# Recognizing a Helix-and-Loop Surface on LigA

A surface that mixes charged side chains, hydrophobic groups and exposed backbone asks several things of a binder at once. It must cover the nonpolar parts, accommodate the charges and replace the hydrogen bonds that water would otherwise supply. The target here, the LigA subunit of the aromatic-ring opening dioxygenase LigAB from the Rhizobium/Agrobacterium group, offers such a surface to a nanobody of 113 residues.

Target sequence: MSDTEVARFMVGVSMDAAALQRFHANPDAELKRFGISDSAAKIIKSKDAPAIHKAIKTNFGANAAADTVNVVVVVL

Starting nanobody: DVQLQASGGGSVQAGGSLRLSCVASQNVFTGGSAGWYRQVPGSQRERVALINPFGTFYAGSVEGRFTISRDNAKNSIYLQMNNLKPEDSAVYYCRAVDEGDYWGQGTQVTVSS

Residues are numbered sequentially along each chain, without an antibody numbering scheme. All structures are modelled, and all effects on binding are predicted from those models rather than measured. In each round, a script makes one or two replacements in the incumbent, the best design so far.

## The hydrophobic patch and its basic neighbors

The first round tests Phe54Met in the binder's CDR2, where phenylalanine rests against target Arg8, Phe9, Gly12, Val13 and Phe34. Under this replacement, predicted affinity drops sharply. The variant has no reliable docked position. A flexible thioether is probably a poor substitute for a flat ring on this largely hydrophobic patch.

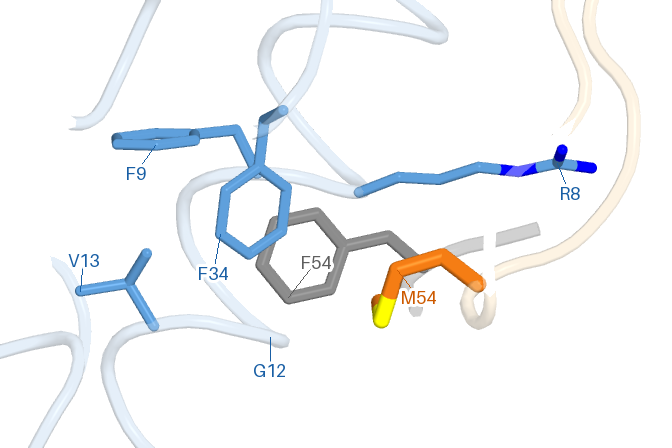
Phe54Met beside target Arg8, Phe9, Gly12, Val13 and Phe34, with the old side chain gray, the new one orange and target residues blue. Here and below, any dashes link polar atoms that lie close in one sampled model; the description keeps to bonds found in a majority of the models.

Next comes Arg95Tyr in CDR3, where the binder's arginine lies near the like charge of target Lys32. Predicted binding is far down against the incumbent, and no dependable complex emerges. Removing a repulsion should help, so the contacts do not explain this; the arginine may support the nanobody's own loop structure.

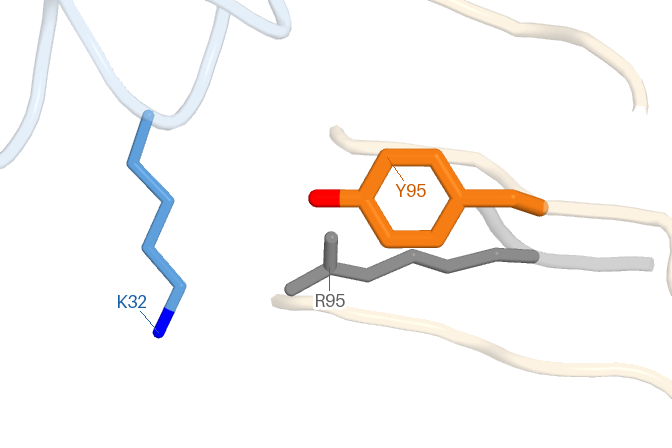
Arg95Tyr near target Lys32.

Gly31Asp alters a CDR1 glycine whose backbone hydrogen-bonds to target Arg33. When it is introduced, modelled binding is greatly weakened, and the binder's placement becomes uncertain. Although aspartate would complement the arginine's charge, the loop may need a conformation that only glycine adopts easily.

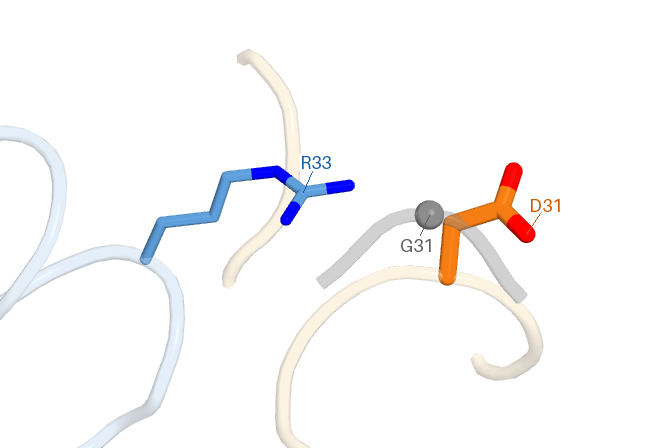
Gly31Asp near target Arg33.

Gly31Ser revisits that glycine, together with Leu50Phe in CDR2, where leucine lies against target Gly35. Under the pair, predicted affinity falls steeply, again without a credible binding geometry. A need for glycine would fit both this round and the previous one, but the phenylalanine's share cannot be separated.

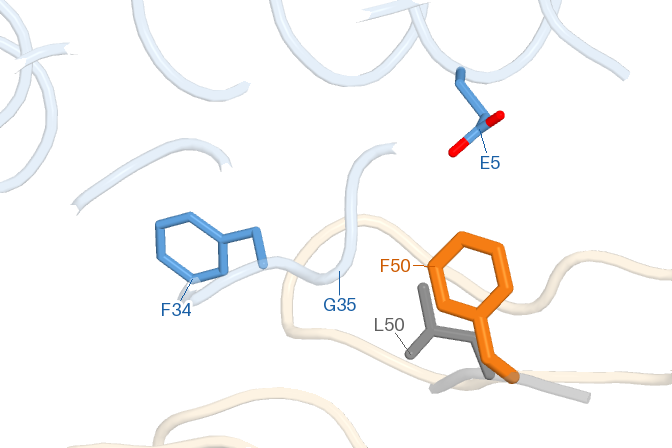
Leu50Phe near target Glu5, Phe34 and Gly35.

## CDR2 along the amino-terminal helix and the Gly35 loop

Phe57Gln replaces a binder ring that lies along target Thr4, Glu5 and Arg8. Predicted binding is about level with the incumbent, which stays. Glutamine touches only Glu5, while binder Arg47 loses its salt bridge to that residue and binder Asp101 its packing against target Lys32. The phenylalanine apparently contributes little here.

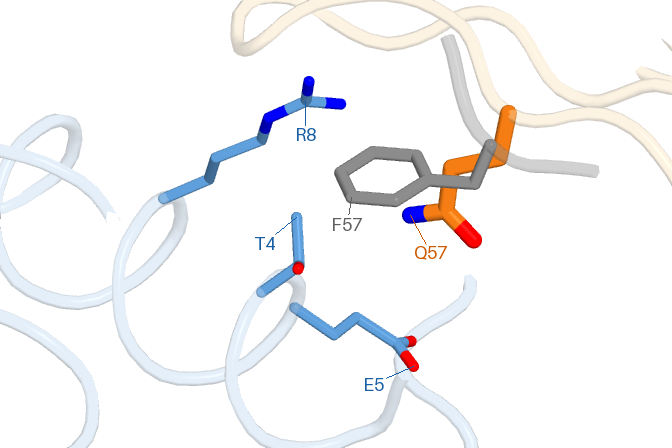
Phe57Gln beside target Thr4, Glu5 and Arg8.

Phe57Ser shrinks the same helix-facing side chain further. With it, computed binding is essentially unchanged, and the incumbent stays. Serine makes no lasting contact. Binder Gly31 and Val97 also lose their contacts with target Arg33, and Asp101 its packing on Lys32, which suggests that all of these are dispensable.

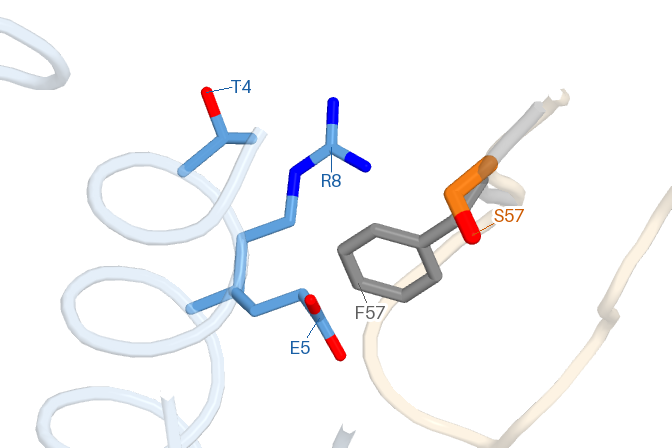
Phe57Ser beside target Thr4, Glu5 and Arg8.

Leu50Tyr returns to the binder leucine that touches target Gly35. Predicted affinity moves upward, and the variant becomes the incumbent. Tyrosine rests against target Glu5 and Gly35, hydrogen-bonding to the former and to the backbone of the latter. Binder Asn52 gains packing on target Phe34, and Phe57 on Met1, while the packing of Val97 on Arg33 and Asp101 on Lys32 lapses. A ring tipped with a hydroxyl probably suits this spot because it covers surface while satisfying polar groups on both helix and loop.

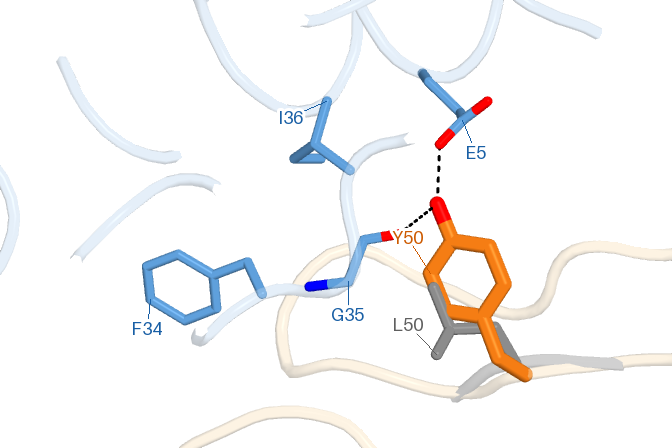
Leu50Tyr among target Glu5, Phe34, Gly35 and Ile36.

Asn52Leu exchanges a binder amide that touches target Phe34 and hydrogen-bonds to its backbone. Modelled binding is far below the incumbent's, with no convincing docked arrangement. Leucine is similar in size but cannot make that bond, so it would probably leave a buried backbone group without a partner.

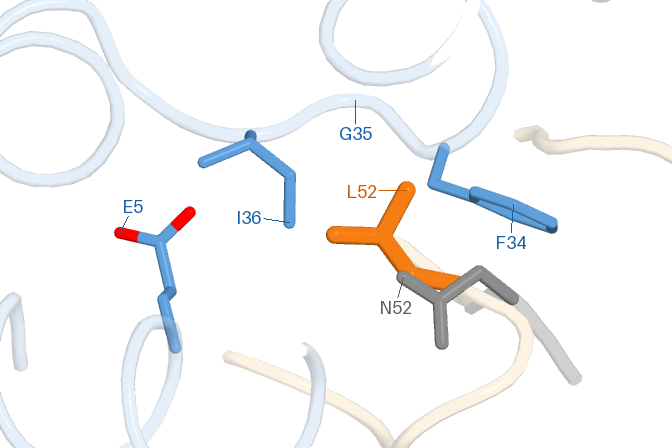
Asn52Leu, with the variant laid onto the earlier design's pose, near target Glu5, Phe34, Gly35 and Ile36.

Phe57Tyr adds a hydroxyl to the binder ring that now touches target Met1, Thr4, Glu5 and Arg8. When it enters the incumbent, predicted binding is greatly improved, and it is carried forward. Tyrosine keeps the contacts with Thr4, Glu5 and Arg8 but not Met1, and binder Gly31 loses its hydrogen bond to target Arg33. No new bond accounts for the gain. A more polar ring may simply sit better on this charged helix face.

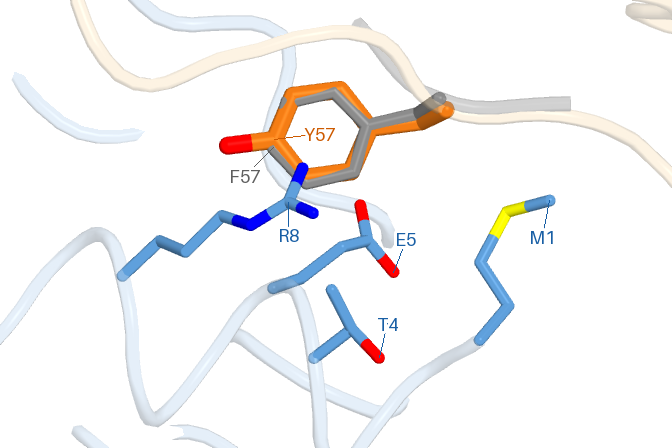
Phe57Tyr beside target Met1, Thr4, Glu5 and Arg8.

Phe54Leu places a branched aliphatic group where the binder's ring covers target Arg8, Phe9, Gly12, Val13 and Phe34. Predicted affinity moves downward. Leucine reaches only Arg8 and Phe34, and binder Tyr50 no longer packs against target Glu5. As with methionine, hydrophobicity alone seems insufficient without the breadth of a ring.

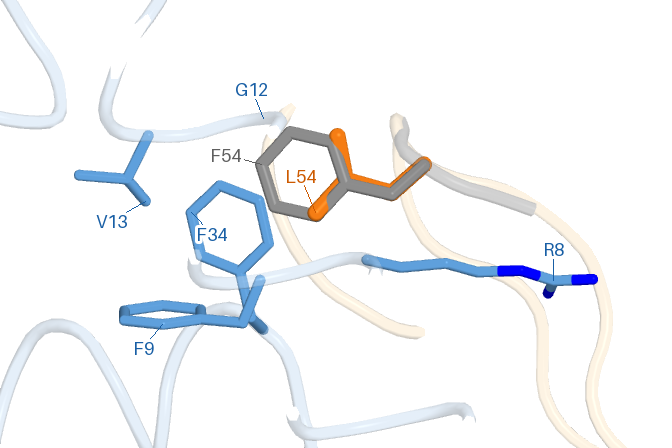
Phe54Leu beside target Arg8, Phe9, Gly12, Val13 and Phe34.

## CDR3 at Arg33 and the adjoining contacts

Asp98Tyr and Glu99Arg together remove two acids from the binder's CDR3. Asp98 forms a salt bridge with target Arg33, which Glu99 only grazes. Predicted binding is far down against the incumbent, and the nanobody docks differently. Binder Tyr98 now touches target Pro50 and makes a backbone-to-backbone hydrogen bond with Ala49, while binder Arg99 forms a salt bridge with target Asp48. Making the loop more positive plausibly drives it away from the basic edge of the site, though neither replacement is tested alone.

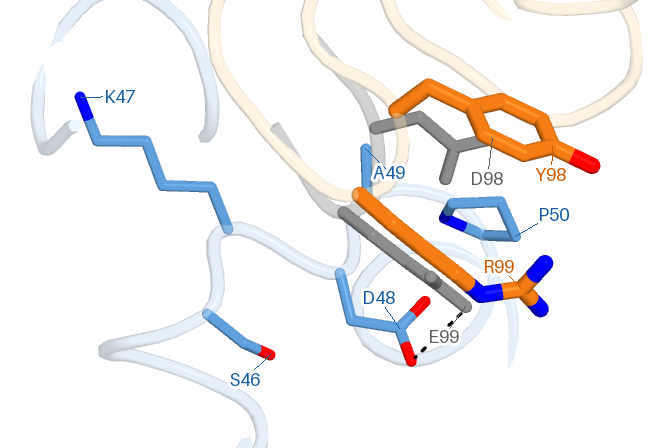
Asp98Tyr and Glu99Arg, with the old binder laid onto the new pose, near target Ser46, Lys47, Asp48, Ala49 and Pro50.

Tyr57Glu and Glu99Thr change the binder ring on target Thr4, Glu5 and Arg8 and the acid that skims Arg33. When both are introduced, computed binding is severely weakened, and no well-defined complex results. Losing the ring and placing a carboxylate near target Glu5 could be responsible, but the threonine may also contribute.

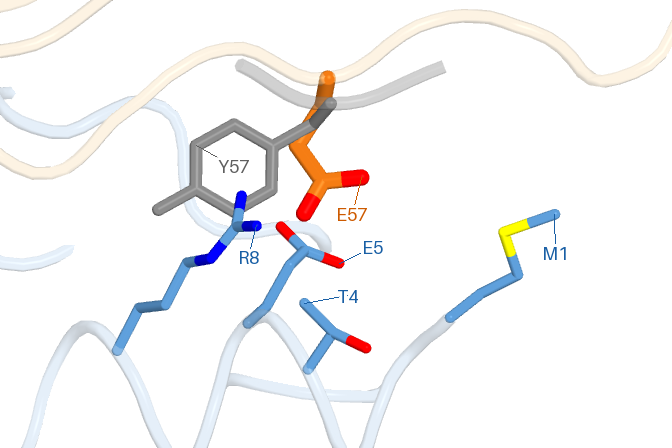
Tyr57Glu beside target Met1, Thr4, Glu5 and Arg8.

Phe54Trp enlarges the binder ring on the hydrophobic patch, while Glu99Asp shortens the acid at the margin of target Arg33. Under these replacements, predicted affinity rises, and both pass into the incumbent. Tryptophan touches the same target residues as phenylalanine. Binder Asp99 takes over the salt bridge to Arg33 from Asp98, and Val97 regains its contact there. Fuller coverage of the patch, a better-placed charge or both could explain the gain.

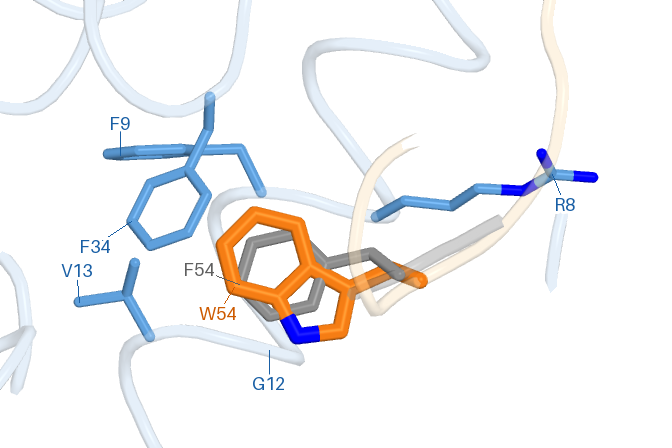
Phe54Trp beside target Arg8, Phe9, Gly12, Val13 and Phe34.

Ser33Tyr alters a CDR1 serine that touches target Phe34 and hydrogen-bonds to the backbone of target Arg33 and Gly35, in part through its own backbone. Predicted binding is far below the incumbent's, and the variant finds no trustworthy position. The chains approach closely here, probably leaving no room for a ring.

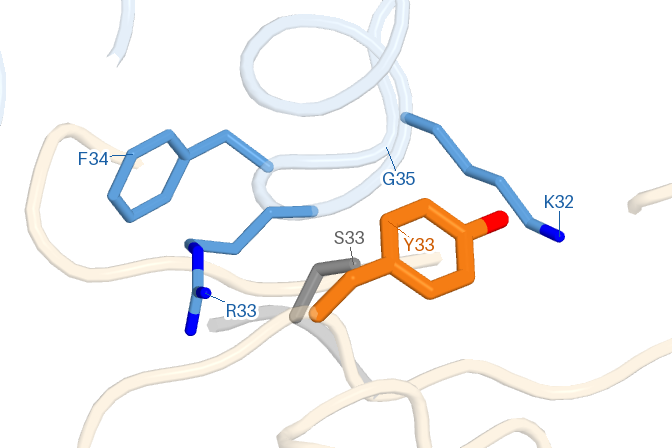
Ser33Tyr, with the variant laid onto the earlier design's pose, near target Lys32, Arg33, Phe34 and Gly35.

## The aromatic side chains of CDR2

Tyr57Asp puts a short acid in place of the binder ring along target Thr4, Glu5 and Arg8. When it is introduced, modelled binding is much weakened. Aspartate holds no stable contact. Binder Tyr50 also loses its packing on Glu5 and its bond to the target's Gly35 backbone, and Asn52 its packing on Phe34. Giving up tyrosine's advantage may explain much of this, with repulsion from Glu5 possibly adding to it.

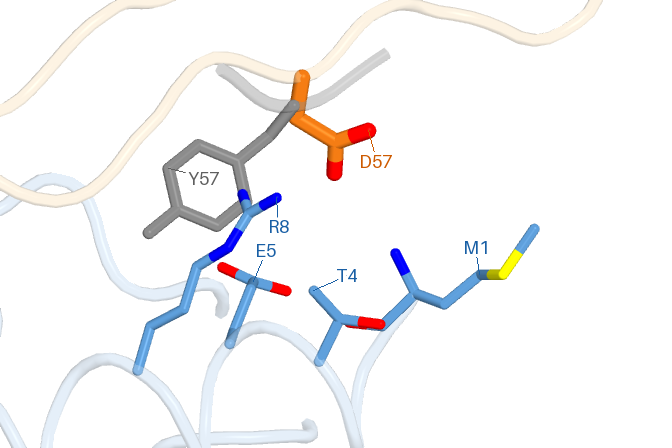
Tyr57Asp beside target Met1, Thr4, Glu5 and Arg8.

Tyr50His and Trp54Phe shrink two binder rings, one linking target Glu5 and Gly35 and the other covering the hydrophobic patch. Under the pair, predicted affinity falls sharply. Histidine touches only Gly35 and makes neither of tyrosine's hydrogen bonds, whereas phenylalanine keeps tryptophan's partners. The contacts point toward position 50, although the two effects are not isolated.

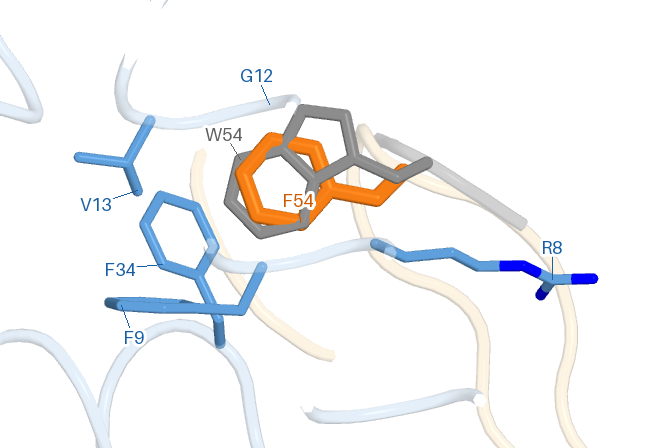
Trp54Phe beside target Arg8, Phe9, Gly12, Val13 and Phe34.

## What the site asks of a binder

The best design carries Leu50Tyr, Phe54Trp, Phe57Tyr and Glu99Asp. Its interface is modelled with confidence, and its predicted binding is far better than that of the starting nanobody.

Final nanobody: DVQLQASGGGSVQAGGSLRLSCVASQNVFTGGSAGWYRQVPGSQRERVAYINPWGTYYAGSVEGRFTISRDNAKNSIYLQMNNLKPEDSAVYYCRAVDDGDYWGQGTQVTVSS

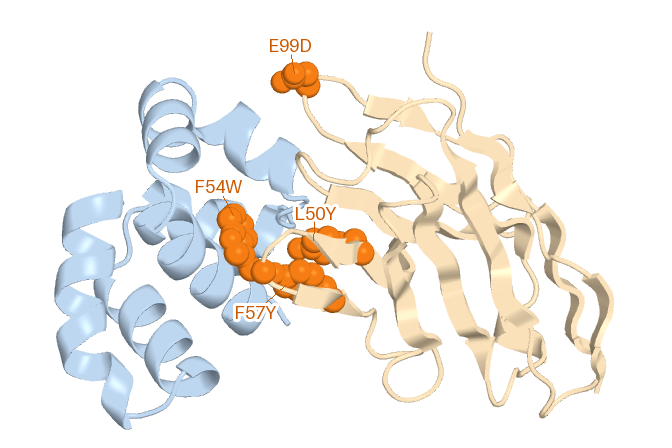
The whole final complex, with the target pale blue, the binder pale orange and the side chains that differ from the start as orange spheres.

The predictions favor an aromatic CDR2 with a distinct job for each ring. Binder position 54 needs a broad ring, tryptophan or phenylalanine, over target Phe9, Gly12, Val13 and Phe34. Position 50 favors tyrosine, which can hydrogen-bond to both Glu5 and the Gly35 backbone. Position 57 also favors tyrosine, lying along Thr4, Glu5 and Arg8.

Around these rings, the models favor keeping binder Ser33 and Asn52, small polar residues that pair with the target's exposed backbone, along with Gly31 and Arg95, whose value may be structural. CDR3 does best with acids facing target Lys32 and Arg33, as Asp101 and Asp99 do in the final design.

The changes to avoid, by these predictions, are aliphatic side chains at binder position 54, an acid at 57, bulk at 33, a nonpolar group at 52, and stripping CDR3 of its negative charge.